# A nanobody against a SinR family protein

The site on this SinR family protein from Comamonadaceae poses a mixed chemical problem. A helix ends in a short loop and runs into a strand, placing charged side chains, aromatic rings and backbone polar groups close together. A binder has to cover the nonpolar surface while making up for the water it strips from the polar groups.

Target sequence: MNKILFGYDLNKQGQDYAALIKRIQATFPNYWHCLDSTWIVETPSSATQVRDWLSPLIDSNDELFVVDITGKQAAWKGFTGTCSSWLSDNL

Starting nanobody (VHH) sequence: EVQLVESGGGVVQPGGSLRLSCAASGFTVSDAFLYWYRQAAGIERELIASIALDGVTDYVDSVKGRFTISRDNSENTMYLQMNSLRAEDTGLYYCTAAIPIGITPEIRTYRAYWGQGTLVTVSS

All structures and outcomes here are computed predictions, with no experimental measurement behind them. Numbering is sequential along each chain and follows no antibody scheme. Each candidate is made from the best design so far, called the parent sequence, and compared with it.

## CDR3 beside the target's tryptophans

Ile107Leu with Thr109Ser is predicted to be unfavorable for binding the target. In the binder's CDR3, Ile107 rests against target Trp32, Thr82 and Trp86, and leucine additionally reaches Cys34 and Cys83. Binder residue 109 only grazes the target as either threonine or serine. The wider contact does not explain the loss, and neither swap can be blamed alone.

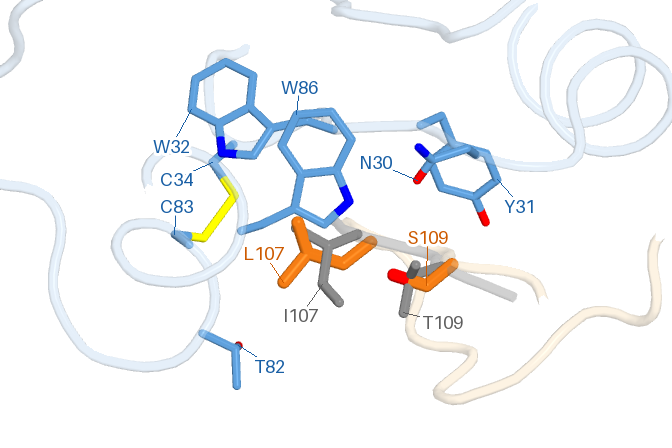
Ile107Leu and Thr109Ser near target Trp32, Cys34, Thr82, Cys83 and Trp86, with old side chains gray, new ones orange and target residues blue. Each close-up shows one of several predicted models, with close polar atoms joined by dashes; only those that persist from model to model count as bonds in the text.

Glu106Gly seems not to matter for predicted binding. The binder's glutamate lies against target Cys34, while its backbone hydrogen-bonds to that of target His33. Glycine keeps the bond and binder Ile107 takes up contact with Cys34, although binder Val56 leaves target Arg23. The parent sequence stays.

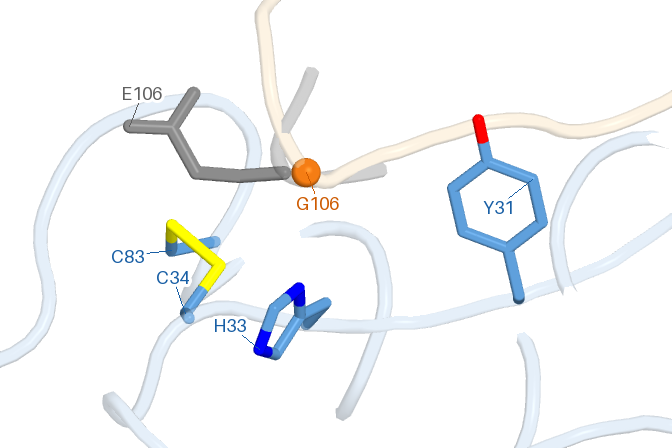
Glu106Gly beside target Tyr31, His33, Cys34 and Cys83.

With Ile107Val and Thr109His, modelled binding holds steady versus the parent sequence. Valine, a carbon shorter than isoleucine, still meets target Trp32, Thr82 and Trp86. Histidine settles against Trp86, which threonine only brushed. The pair brings no net gain and is not kept.

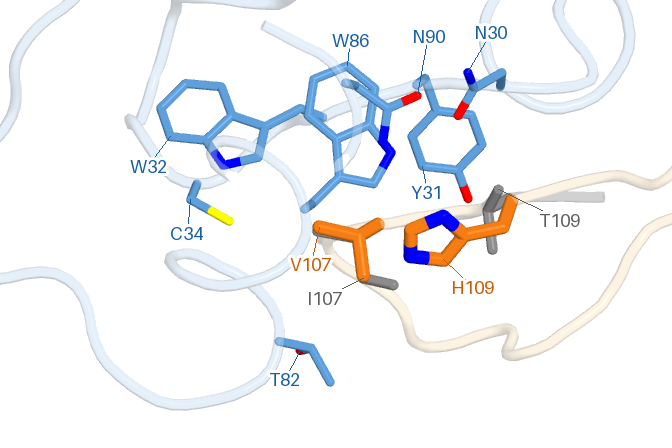
Ile107Val and Thr109His near target Asn30, Trp32, Thr82 and Trp86.

## The CDR2 edge and the middle of CDR3

Ala52Phe seems to enhance predicted affinity. In the binder's CDR2, alanine scarcely reaches Arg23, Ala26 and Thr27 on the target helix. Phenylalanine lies against Thr27, and elsewhere binder Ile107 gains contact with target Cys34. The ring probably covers surface that a methyl group leaves open. This candidate becomes the parent sequence.

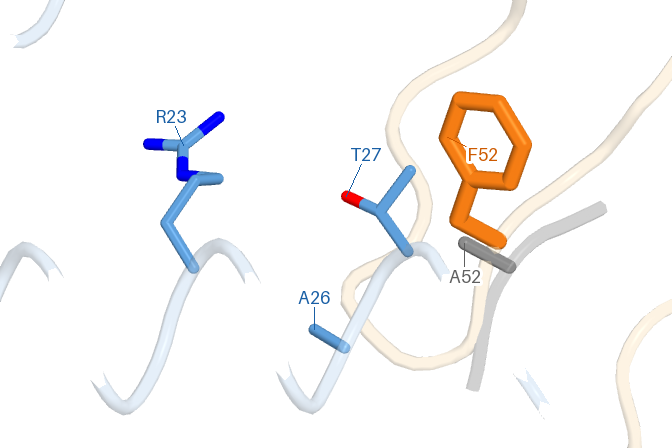
Ala52Phe beside target Arg23, Ala26 and Thr27.

The new parent is altered by Glu106Gly, and its computed grip on the target stays as it was. Here the glutamate leans on target His33. Glycine gives up that contact but retains the backbone hydrogen bond to His33, suggesting that the side chain adds little. The swap is set aside.

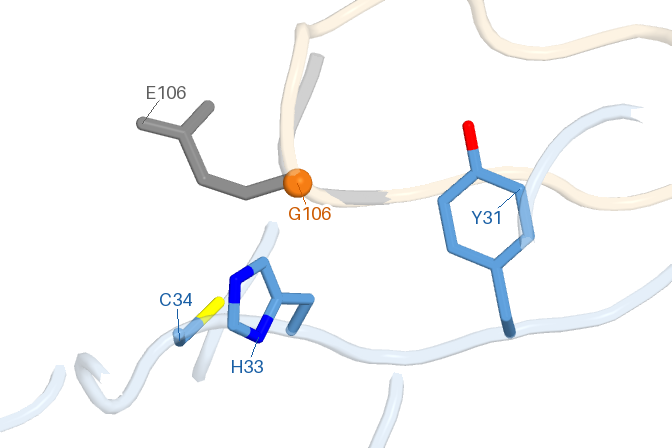
Glu106Gly beside target Tyr31, His33 and Cys34.

Arg108Lys is predicted to be strongly unfavorable. The binder's arginine lies across target Pro29 and Tyr31 and hydrogen-bonds to the backbone of target Gln25, while its own backbone bonds to target Tyr31 and Trp86. Lysine keeps all of this and adds a bond to the target's Phe28 backbone, and binder Thr104 gains a backbone bond to Tyr31. These contacts do not explain so large a loss.

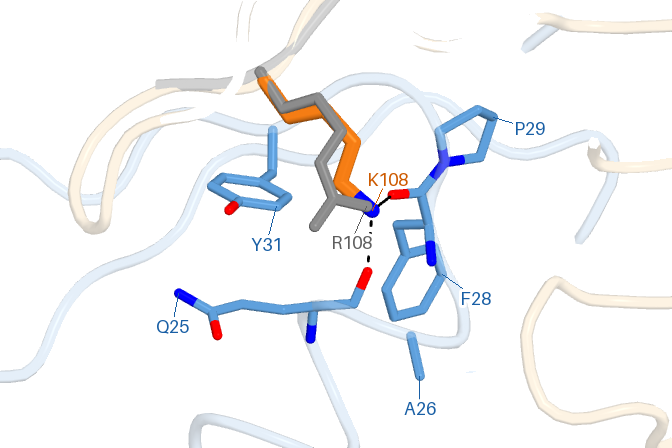
Arg108Lys among target Gln25, Phe28, Pro29 and Tyr31.

Arg108Gly seems to help predicted binding. Of arginine's contacts, only the backbone pairing with target Tyr31 survives, and binder Ile107 also loses touch with target Cys83. However, new backbone hydrogen bonds join binder Thr104 to target Tyr31 and binder Thr109 to target Pro29. Glycine may let the loop settle along the target in a way that neither long, basic side chain allows. The swap is carried forward alongside Phe52.

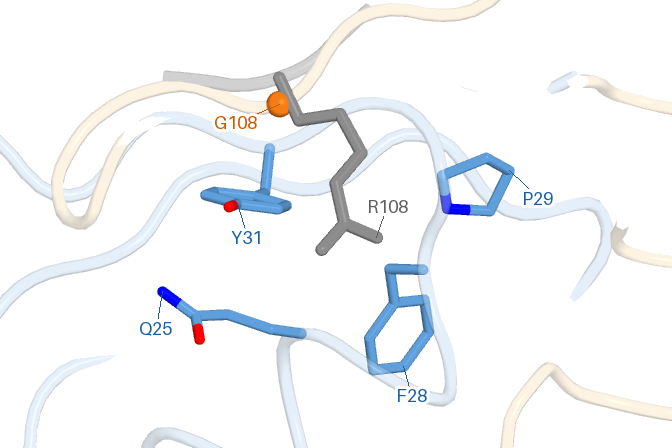
Arg108Gly among target Gln25, Phe28, Pro29 and Tyr31.

## Around the target's Arg23, Ala26 and His33

With Asp54Trp, modelled binding deteriorates sharply versus the parent sequence. The CDR2 aspartate forms a salt bridge with target Arg23 and touches target Ala26. Tryptophan lies against both and hydrogen-bonds to target Thr27, but it is uncharged. Its new contacts apparently cannot repay the lost ion pair.

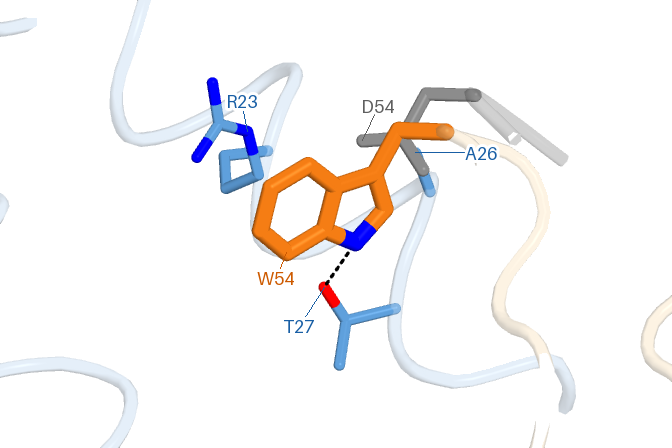
Asp54Trp beside target Arg23, Ala26 and Thr27.

Asp54Glu with Glu106Tyr seems to diminish predicted affinity. The longer acid at binder position 54 keeps the salt bridge to target Arg23 and the contact with Ala26. Tyrosine keeps the backbone bond to target His33 but loses glutamate's packing against His33 and Cys34. The cost could lie in salt-bridge geometry or in the bulky ring, and this candidate cannot separate them.

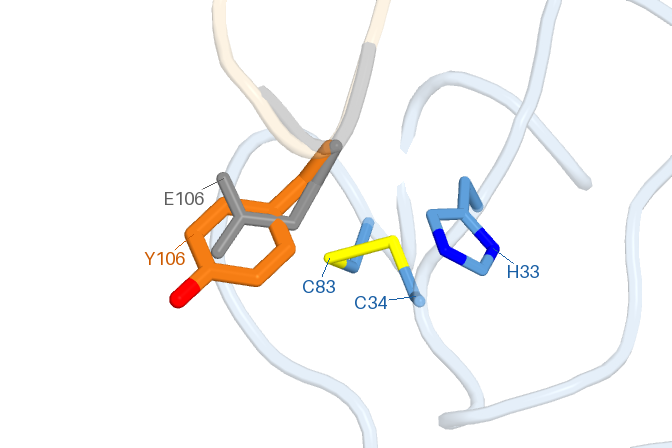
Glu106Tyr beside target His33, Cys34 and Cys83.

The binder is altered by Glu106Gly, now with Gly108 in place, and its predicted grip is about unchanged. The backbone bond to target His33 persists, while packing against His33 and Cys34 goes. Binder Ile107 gains target Cys83, but binder Thr104 and Pro105 lose their backbone bonds to target Tyr31 and Gln25, respectively. The parent keeps its glutamate.

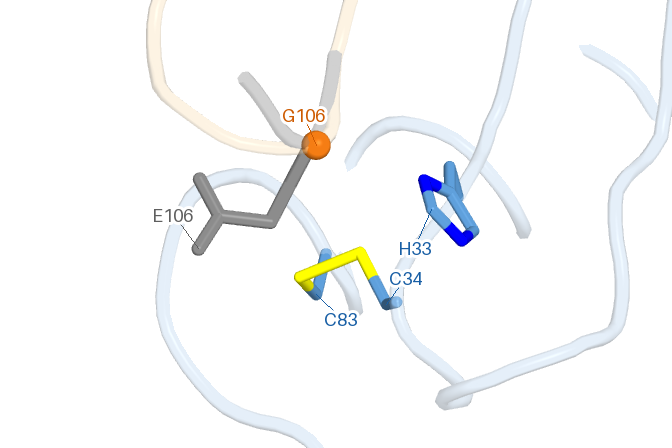
Glu106Gly beside target His33, Cys34 and Cys83.

Leu53Met is computed to be unfavorable for binding. The CDR2 leucine sits against target Ala26, and their backbones share a hydrogen bond. Methionine loses the bond and only skims Ala26. Both side chains are nonpolar, so leucine's branched shape may be what holds this part of the loop in position.

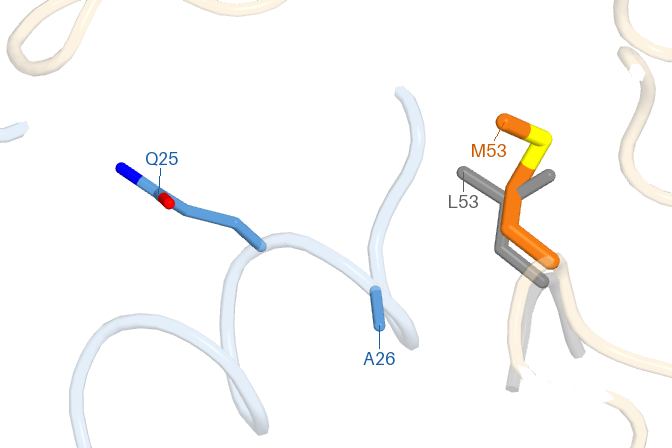
Leu53Met beside target Gln25 and Ala26.

## CDR3 along the target's loop and strand

Tyr110Glu seems to hurt predicted binding severely. The binder's tyrosine covers target Pro29 and Asn30 and hydrogen-bonds to target Glu42. Glutamate still touches Pro29 and Asn30 but puts a negative charge next to Glu42, and binder Thr109 loses its backbone bond to Pro29. Losing the ring and its hydroxyl is probably costly in itself, with repulsion adding to the penalty.

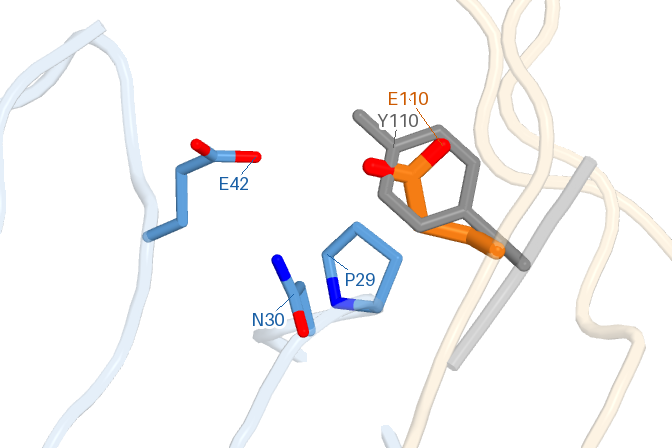
Tyr110Glu beside target Pro29, Asn30 and Glu42.

With Ile103Arg and Glu106Gly, computed binding holds steady. Binder Ile103 hardly meets target Tyr31, whereas arginine lies against it and hydrogen-bonds to the target backbone at Gln25, Phe28 and Pro29. Binder Gly106 again keeps only the backbone bond to target His33. The new bonds may merely repay the cost of drawing a charged group out of water. Neither swap is kept.

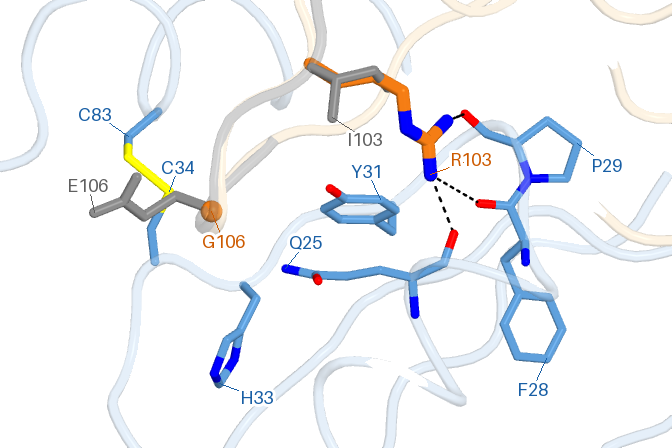
Ile103Arg and Glu106Gly near target Gln25, Phe28, Pro29, Tyr31 and His33.

Asp54Ser with Gly108Phe seems to diminish predicted affinity greatly. In the parent, binder Asp54 pairs with target Arg23, and binder Gly108 bonds to the backbone of target Tyr31. The candidate cannot be placed reliably on the target, so its contacts are unknown. Loss of the charge, crowding by the ring or both could be responsible.

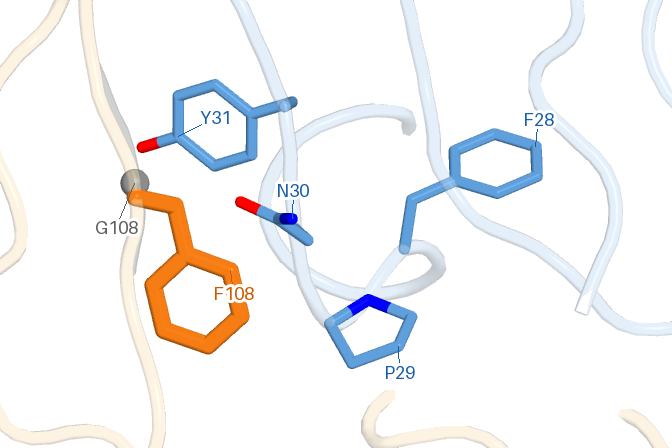
Gly108Phe with target Phe28, Pro29, Asn30 and Tyr31.

The binder is altered by Tyr110Val, and its predicted grip loosens greatly. No dependable binding arrangement emerges. Valine is likely too short to cover target Pro29 and Asn30 as tyrosine does, and its side chain cannot hydrogen-bond to target Glu42. Since a neutral replacement also fares badly, this position seems to need more than the absence of repulsion.

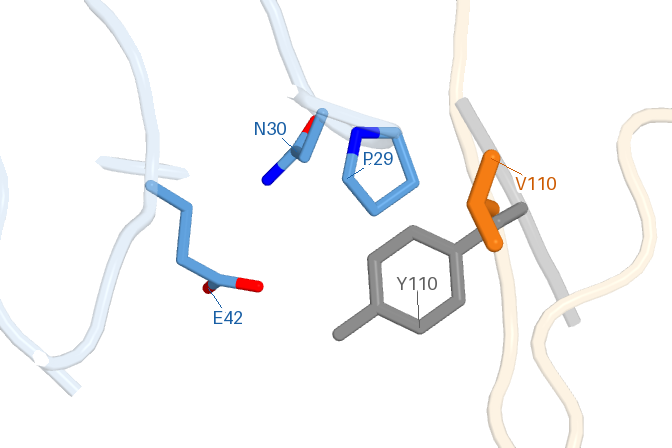
Tyr110Val, laid onto the earlier design's pose, beside target Pro29, Asn30 and Glu42.

Gly102Glu with Ile107Val is predicted to be favorable. Binder Gly102 has no lasting contact, and glutamate only brushes target Thr82. Valine keeps isoleucine's contacts with target Thr82 and Trp86, gives up Trp32 and Cys34, and adds a backbone hydrogen bond to target Tyr31. Binder Gly108 gains a backbone bond to target Trp86, while binder Pro105 loses its bond to target Gln25. The loop may seat better, but neither swap is isolated, and valine appeared earlier in a neutral pair. Both swaps enter the parent sequence.

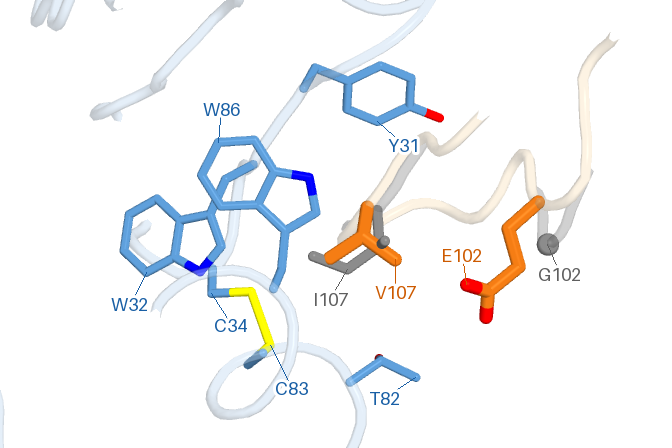
Gly102Glu and Ile107Val near target Tyr31, Trp32, Thr82 and Trp86.

## CDR1 and CDR2 at the target helix

With Phe33Gly, modelled binding deteriorates sharply versus the parent sequence. The CDR1 ring spans target Ala26, Thr27, Phe28 and Pro29, whereas glycine makes no stable contact and the nanobody shifts. Binder Tyr35 now reaches target Ala26 and Pro29, and binder Tyr37 replaces Leu47 against target Pro44. Binder Phe52 leaves target Thr27, and binder Leu53 loses its backbone bond to Ala26. The ring appears to anchor the arrangement on which CDR2 depends.

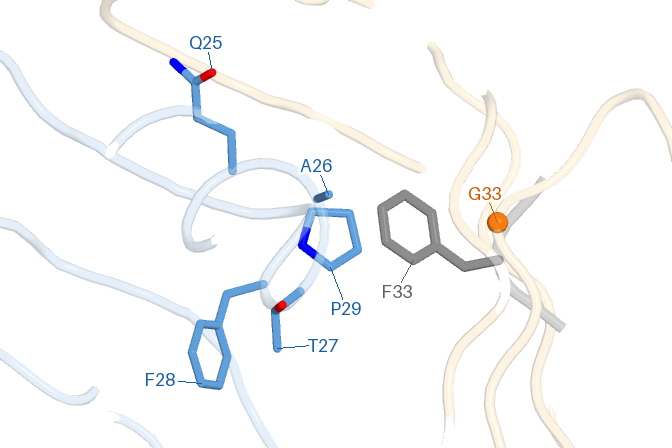
Phe33Gly beside target Ala26, Thr27, Phe28 and Pro29.

Phe52Glu seems to diminish predicted affinity greatly. Glutamate still touches target Thr27 and adds both a hydrogen bond to it and a salt bridge with target Arg23. Meanwhile, binder Leu53 stops packing against target Ala26, and binder Thr104 loses a backbone bond to target Gln25. Given that phenylalanine also outdoes alanine, this position probably rewards nonpolar bulk, and partly burying a charge may cost more than the new bonds return. The parent sequence stays.

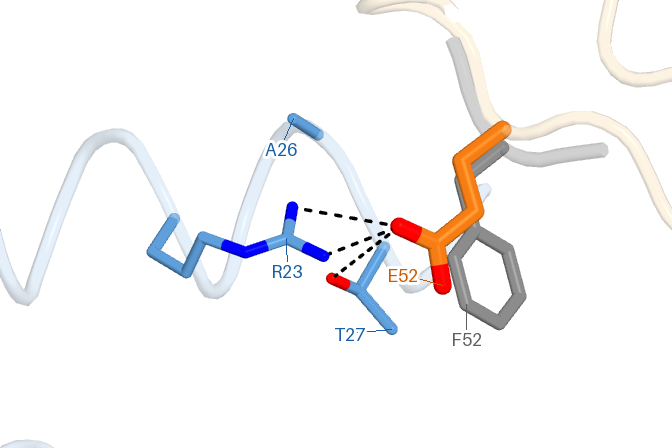
Phe52Glu beside target Arg23, Ala26 and Thr27.

## The whole interface

The best design overall carries Ala52Phe, Gly102Glu, Ile107Val and Arg108Gly. It is predicted to bind far better than the starting nanobody, and its interface is modelled with confidence.

Final sequence: EVQLVESGGGVVQPGGSLRLSCAASGFTVSDAFLYWYRQAAGIERELIASIFLDGVTDYVDSVKGRFTISRDNSENTMYLQMNSLRAEDTGLYYCTAAIPIEITPEVGTYRAYWGQGTLVTVSS

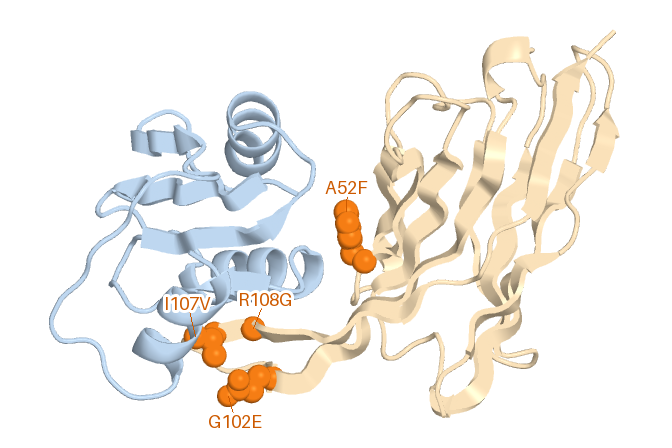
The whole final complex, with the target pale blue, the binder pale orange and the side chains that differ from the start as orange spheres.

At the target helix and the loop after it, the predictions favor nonpolar cover with a well-placed acid. Binder Phe33 spans target Ala26 to Pro29, binder Phe52 covers target Thr27, binder Leu53 holds target Ala26, and binder Asp54 pairs with target Arg23.

In CDR3, they favor backbone hydrogen bonds to target Pro29, Tyr31 and His33, with glycine at binder position 108. A compact nonpolar residue at 107 suits target Thr82 and Trp86, though valine's gain is seen only together with Glu102. Binder Tyr110 supplies a ring for target Pro29 and Asn30 and a hydroxyl for target Glu42. Binder position 106 seems to work through its backbone and accepts glutamate or glycine.

The predictions argue against removing the binder's rings at 33, 52 or 110, placing an acid at 52 or 110, and using methionine at 53, tryptophan at 54 or lysine at 108. Added contacts alone are a poor guide here, and the favored binder keeps its aromatic anchors and the Asp54 salt bridge while letting the CDR3 backbone lie along the target.